A phenylalanine on the target, flanked by a short loop and a glycine-bearing helix, marks the site where this 87-residue minibinder lays its first helix. The target is the twitching motility protein PilT from Christensenellaceae.

Target sequence: MIQLIYAKKGSGKTKRLIDLANAELNSTKGDVVFIDDDKRYMYDVAHQARFVDVKDFGIDSGDALYGMLCGMVSQNYDIEAVFIDAFLKIVKLDVEELKELIGKIEALSEKNGFKAVIIISADPAQAPDFLKQYII

Starting binder: MNTVLYYAILFLIYFLYLDIERAINSSRGGSSAAAAAARRRVRRRARRAAGRLRRRLRESRDESPEELEAIAREAREELDRLKAELS

In silico complex, binder last:
Amino acid sequence: MIQLIYAKKGSGKTKRLIDLANAELNSTKGDVVFIDDDKRYMYDVAHQARFVDVKDFGIDSGDALYGMLCGMVSQNYDIEAVFIDAFLKIVKLDVEELKELIGKIEALSEKNGFKAVIIISADPAQAPDFLKQYII
Amino acid sequence: MNTVLYYAILFLIYFLYLDIERAINSSRGGSSAAAAAARRRVRRRARRAAGRLRRRLRESRDESPEELEAIAREAREELDRLKAELS
Repeated sequence: MIQLIYAKKGSGKTKRLIDLANAELNSTKGDVVFIDDDKRYMYDVAHQARFVDVKDFGIDSGDALYGMLCGMVSQNYDIEAVFIDAFLKIVKLDVEELKELIGKIEALSEKNGFKAVIIISADPAQAPDFLKQYII
Repeated sequence: MNTVLYYAILFLIYFLYLDIERAINSSRGGSSAAAAAARRRVRRRARRAAGRLRRRLRESRDESPEELEAIAREAREELDRLKAELS
């Protein structure tokens, strides 16, 4: 399952993502992964979550991010939710270029039984039609 | 270069190490000195194996998919050996 937090840059999106991640940890015994492009929010996410700073691993493309997700779920069937901050910055794509990558992440999430909650920092009024079904 | 496969194996190794740490913490039912020593030995071996495999993966980044998959097989085999030592 894919869910998008899709809004312009500004206060609120990252806090909403962190609140959802911490709420997921309170309601599940499974693993929660939180992915960001620096460590600024590492201590705002509950310590039970697996925090990943993509800069530690040189992740800077859609294929690198997808590979990471594949590697994480190939060994651990207990991952129930993945929370991704700064998605466009990490994968270095425009929103119009996301169709294939989002489709691959969705297929992976359905096969492996996890939810992916993804921040997109862009104008929701101009969201491509193929993303609108995922916007929460 | 196979970027997807490279990062899949990198994070397989990373999460295998974390899974061993979880298994060690879950096996704390025994409080004997021998049990504690066994857990320390497994943790030390897991750290060394993860480090070795990450270095080999980095050195093999532009190699064939078969070489990359051999690294993944070794990682899984090491996990199995370490879990057996905890039982």

All structures and effects on binding described here are computed, not measured in a laboratory. Mutations are always in the binder, and each variant is built on and compared with the best design so far, which changes only when a variant is said to be kept.

Is V4N worth making?

Result: Probably not; binding is predicted to fall. In helix 1, V4 rests against the target's D63 and Y66. Asparagine only grazes them, and binder Y7 loses its hydrogen bond to the backbone of target F57. Valine's compact, branched shape may fit better.

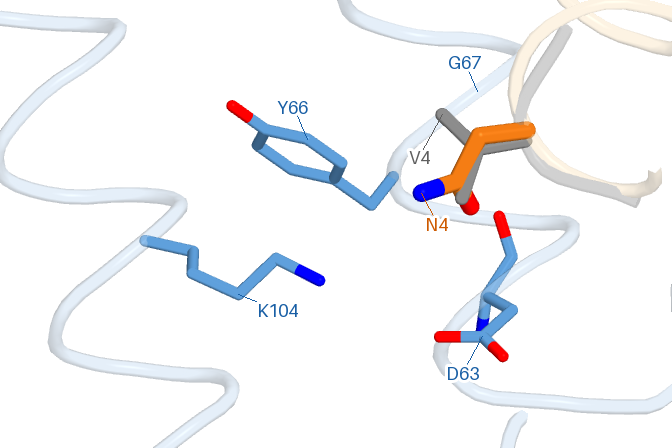
V4N, with the old side chain gray, the new one orange, and target D63, Y66, G67 and K104 blue. Throughout, dashed lines are the polar contacts of just the one model drawn; the description keeps to bonds found in a majority of the models.

Is the A50Q variant worth synthesizing for tighter binding?

Result: Likely yes; a gain is predicted, and A50Q is kept. Neither residue at this helix 2 position makes lasting contact with the target, so the contacts do not explain the gain.

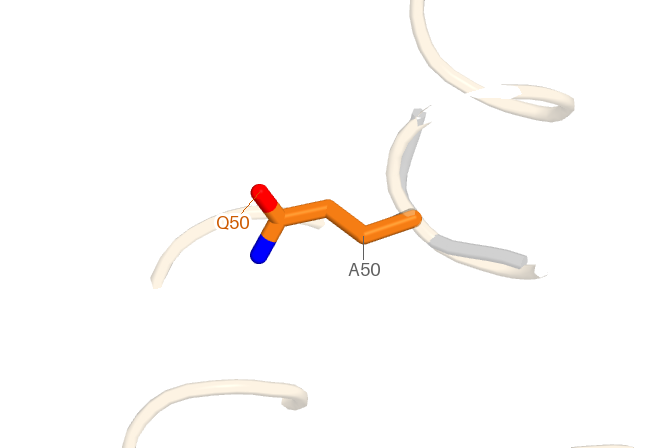
A50Q, with no target residue near enough to draw.

What does V4H do to target engagement?

Result: Much weaker engagement is predicted. Histidine only brushes target D63, Y66 and G67, and binder Y7 again loses its bond to target F57. A flat, polar ring seems a poor substitute for valine's branch.

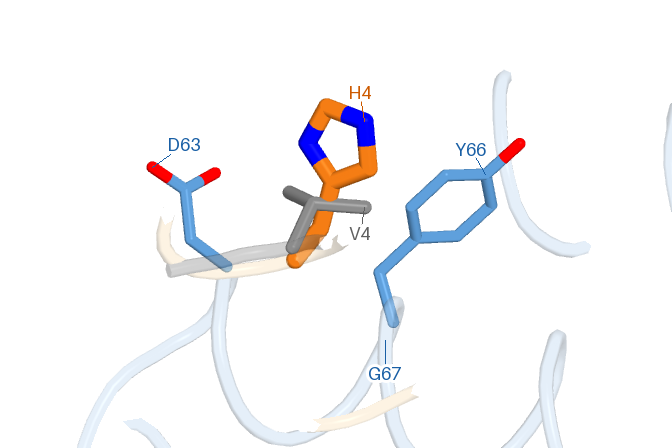
V4H beside target D63, Y66 and G67.

Does T3M+L18Q help or hurt?

Result: Neither, by prediction. Methionine lies against target D63 and A64, as threonine does. Glutamine keeps leucine's contact with target R50 and adds a hydrogen bond to it, while binder R22 gains one to the backbone of target Q48. Such bonds may merely replace bonds to water.

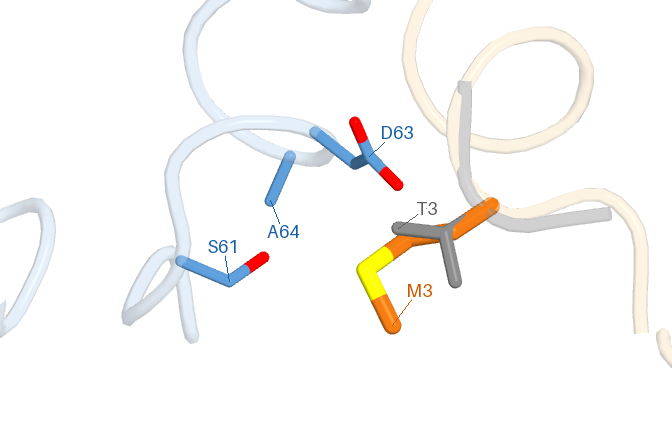
T3M near target S61, D63 and A64.

Would you expect V4W+F15W to loosen the binder's hold?

Result: Yes, a much looser hold is predicted. W4 scarcely reaches valine's partners, while W15 retains target V33, R50 and M72 and adds a hydrogen bond to target Y77. Binder T3, Y7 and F11 all lose contacts, suggesting that the added bulk unseats the helix, though neither mutation can be singled out.

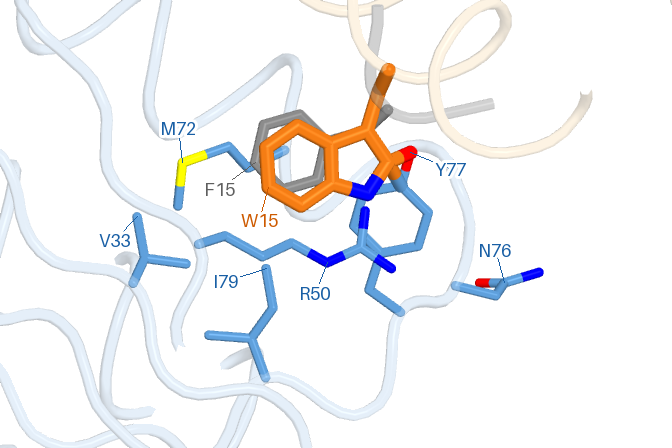
F15W among target V33, R50, M72 and Y77.

Put plainly, does T3I+V4A help or harm binding?

Result: It harms predicted binding. Isoleucine preserves the contacts with target D63 and A64, but alanine loses target Y66 and only skims D63. Shortening position 4 is the likelier cause, although the two mutations are not separated.

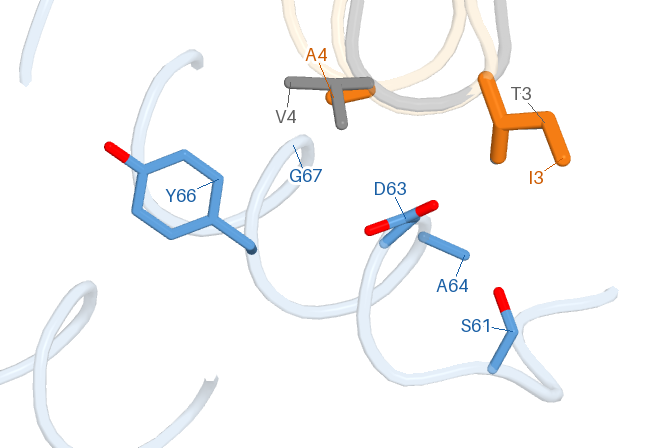
T3I+V4A beside target D63, A64, Y66 and G67.

Would Y14Q be worth a try?

Result: Not for binding; no change is expected. Glutamine leans on target F57 just as tyrosine does, so this helix 1 position appears not to need a ring.

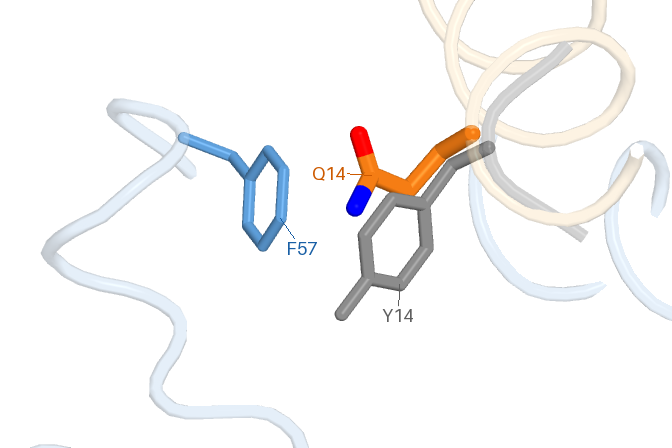
Y14Q next to target F57.

If tighter binding is the goal, is Y7M+A8Y worth synthesizing?

Result: No, it is predicted to bind far worse, and the binder cannot be placed reliably. Y7 normally hydrogen-bonds to the backbone at target F57 and G58, while A8 sits directly against target G67. Methionine lacks the hydroxyl, and tyrosine may be too large for position 8; either could be responsible.

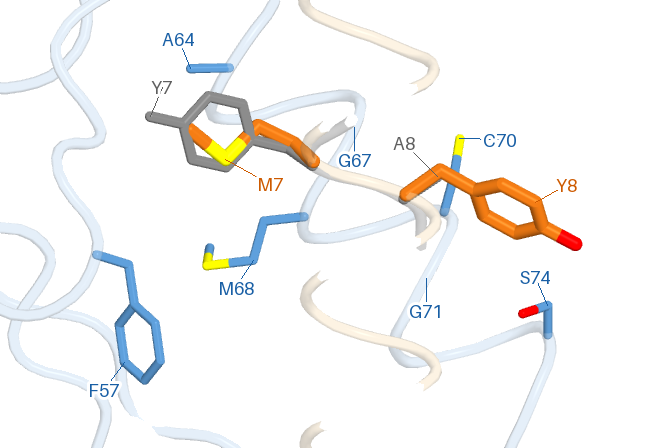
Y7M+A8Y with target F57, A64, G67, C70 and G71.

How should F11V affect engagement?

Result: Weaker engagement is expected. From the middle of helix 1, F11 reaches target V52, F57, I59, M68 and G71. Valine touches only F57, M68 and M72, and binder T3, Y7 and F15 also lose contacts. It probably underfills this hydrophobic pocket.

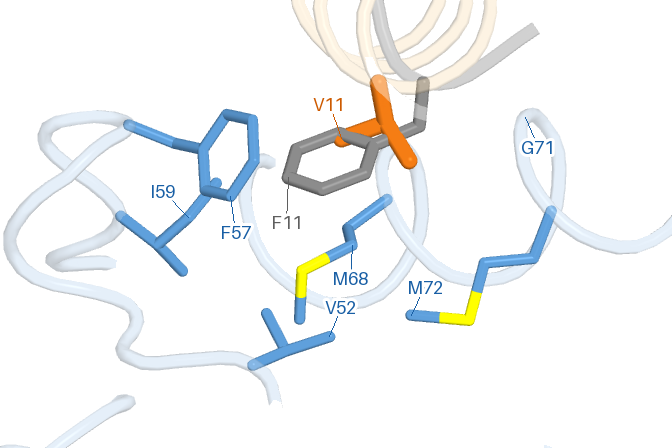
F11V among target V52, F57, I59, M68, G71 and M72.

Is F11Y+L16G a help or a hindrance?

Result: A large hindrance to predicted binding. Tyrosine bonds to the backbone of target F57, which binder Y7 no longer does, and gives up target V52 and G71. Glycine loses most of leucine's contact with target Q75. The hydroxyl may redirect the ring, and glycine may destabilize the helix, but their shares are unknown.

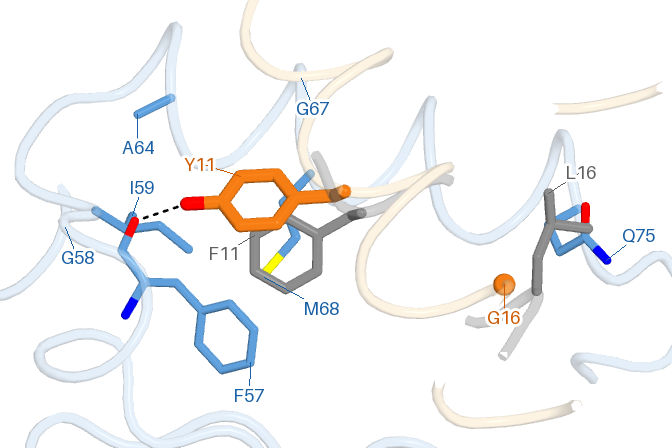
F11Y+L16G with target F57, I59, M68 and Q75.

Should Y7R+L16A loosen the binder's grip?

Result: Yes, greatly, according to the prediction, which finds no dependable bound arrangement. Y7 ordinarily lies over target I59, A64 and G67, a nonpolar patch that may suit charged arginine poorly. Trimming L16, which contacts target Q75, could also contribute.

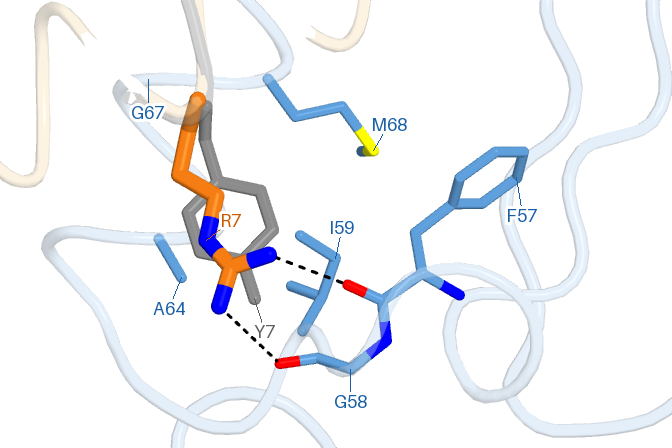
Y7R with target F57, G58, I59, A64 and G67.

In simple terms, does V4T+D19N help or harm?

Result: Neither, really; modelled binding is about the same. Threonine, branched like valine, stays against target Y66 and hydrogen-bonds to the backbone of target D63, which suggests that shape matters at position 4. Asparagine replaces D19's salt bridge to target R50 with a hydrogen bond.

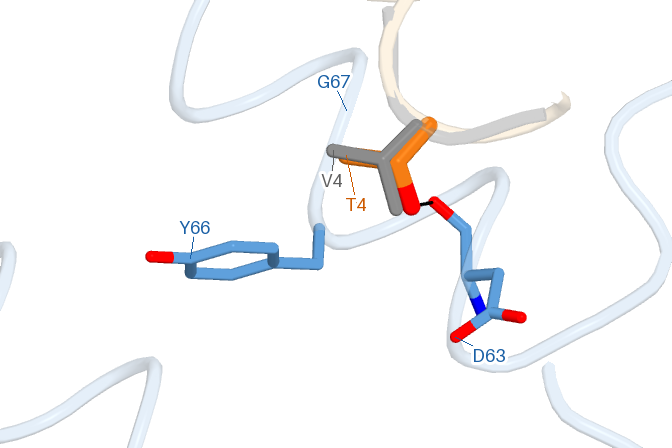
V4T beside target D63, Y66 and G67.

Is there a case for making L10F?

Result: Probably not; binding is predicted to fall sharply. Both side chains contact target F57, while farther along helix 1, binder F15 trades target V33 for Y77. The larger ring may shift the helix, but the contacts do not account for so large a loss.

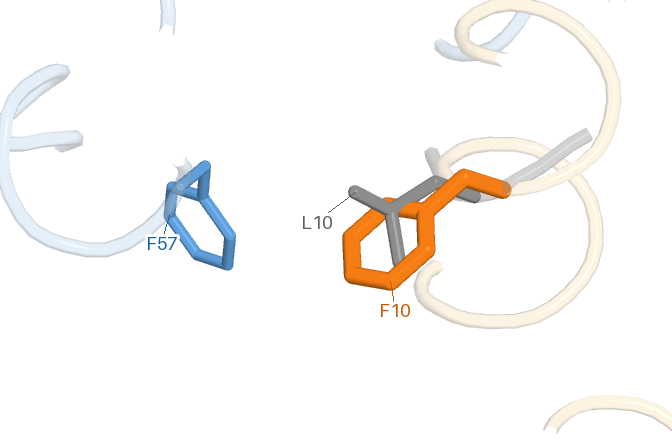
L10F next to target F57.

Would synthesizing L12Y pay off in tighter binding?

Result: Likely yes; predicted binding improves, and L12Y joins A50Q in the best design so far. Leucine only grazes target G71 and S74, whereas tyrosine settles against S74 and Q75, and binder F15 also picks up Q75. A longer side chain with a polar tip seems to suit this polar edge, even though binder Y7 loses its bond to target F57.

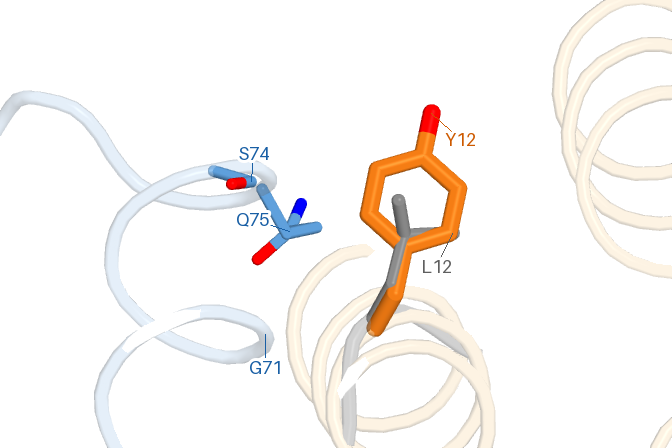
L12Y near target G71, S74 and Q75.

What consequence does D19Y have for engagement?

Result: Far weaker engagement is predicted. In the best design so far, D19 lightly touches target R50 and Q75. Tyrosine brushes only Q75, and binder F11 loses target V52. A small polar residue may fit better near R50, though such faint contacts explain little.

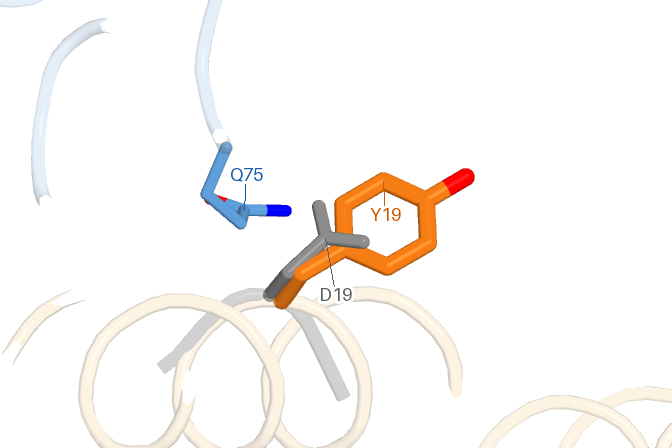
D19Y near target Q75.

Does L18F help binding or hurt it?

Result: It is predicted to hurt. Phenylalanine rests on target R50 as leucine does, and binder Y7 even regains its bond to target F57. The contacts leave this loss unexplained.

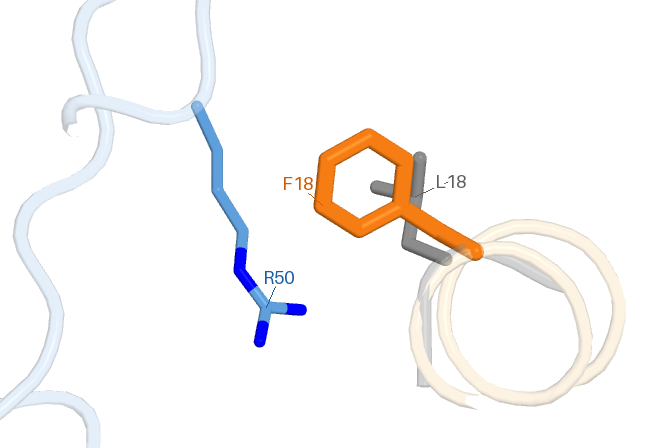
L18F beside target R50.

Is F11W+Y14W likely to loosen the hold?

Result: Yes, the computed hold is far weaker, with no trustworthy placement of the binder. Tryptophan may overfill the pocket that F11 occupies between target V52, I59 and M68. A second bulky ring at position 14, beside target F57, could also be at fault.

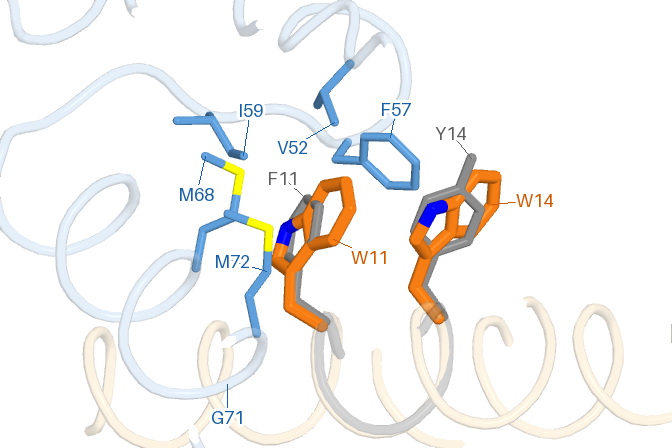
F11W+Y14W among target V52, F57, I59, M68 and M72.

Plainly, is A38L+L79R helpful or harmful?

Result: Helpful to predicted binding, and both mutations are kept. Position 38 in helix 2 has no stable target contact before or after. R79 in helix 3 just reaches target Q75, and binder F11 gains target M72. The benefit may be indirect and cannot be assigned to either mutation.

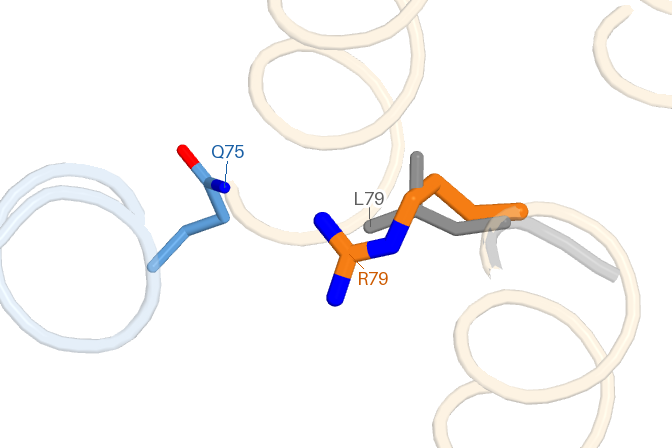
L79R near target Q75.

Is F15L a worthwhile mutation?

Result: Probably not; a steep fall in binding is predicted. Leucine keeps target M72 and Q75 but loses R50, and binder F11 loses target I59 and G71. The ring's flat face probably suits the arginine and helps keep helix 1 seated.

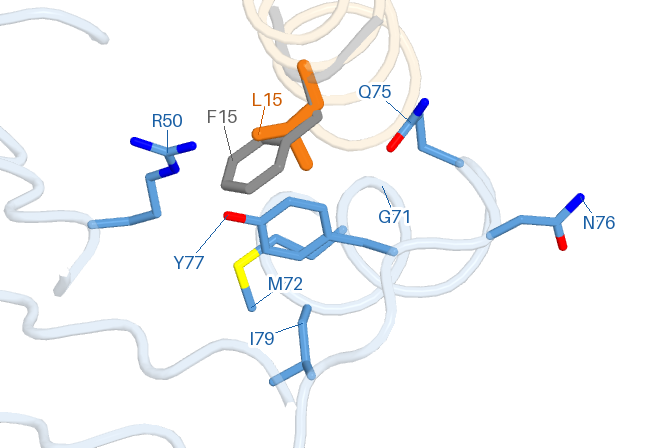
F15L among target R50, G71, M72 and Q75.

Which design comes out best overall?

It is the one carrying L12Y+A38L+A50Q+L79R, which is predicted to bind far better than the starting binder, with a confidently modelled interface.

Final binder: MNTVLYYAILFYIYFLYLDIERAINSSRGGSSAAAAALRRRVRRRARRAQGRLRRRLRESRDESPEELEAIAREAREERDRLKAELS

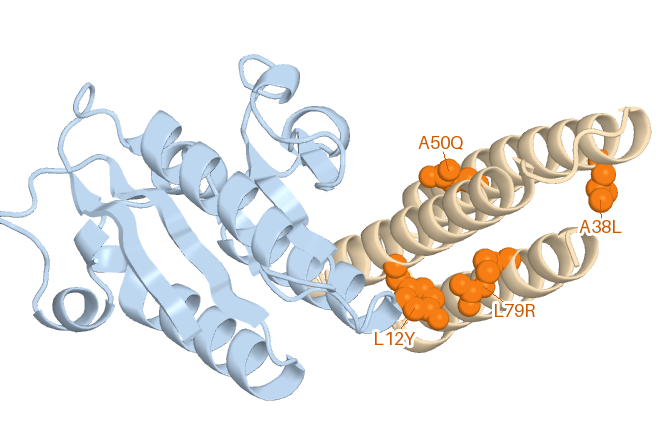
The final complex, with the target pale blue, the binder pale orange and the mutated side chains as orange spheres.

What does this target want from a binder?

The predictions favor a helix with closely sized aromatic residues at its center: Y7 bonding to the backbone of target G58, F11 filling the hydrophobic pocket beside target F57, and F15 spanning target R50, M72 and Q75. Around them, they favor a small branched residue at position 4, alanine at 8 against target G67, leucine at 10 and tyrosine at 12 for the polar edge. Binder positions 3, 14 and 18 appear more forgiving, accepting methionine, glutamine and glutamine respectively, and mutations in the other helices can help for reasons the contacts leave unclear.

The predictions disfavor shrinking F11 or F15, putting asparagine or histidine at position 4, and introducing the aromatic rings tried at 10, 18 and 19. Replacing Y7, enlarging A8, F11 or F15, and trimming L16 also look risky, though that evidence comes only from paired mutations.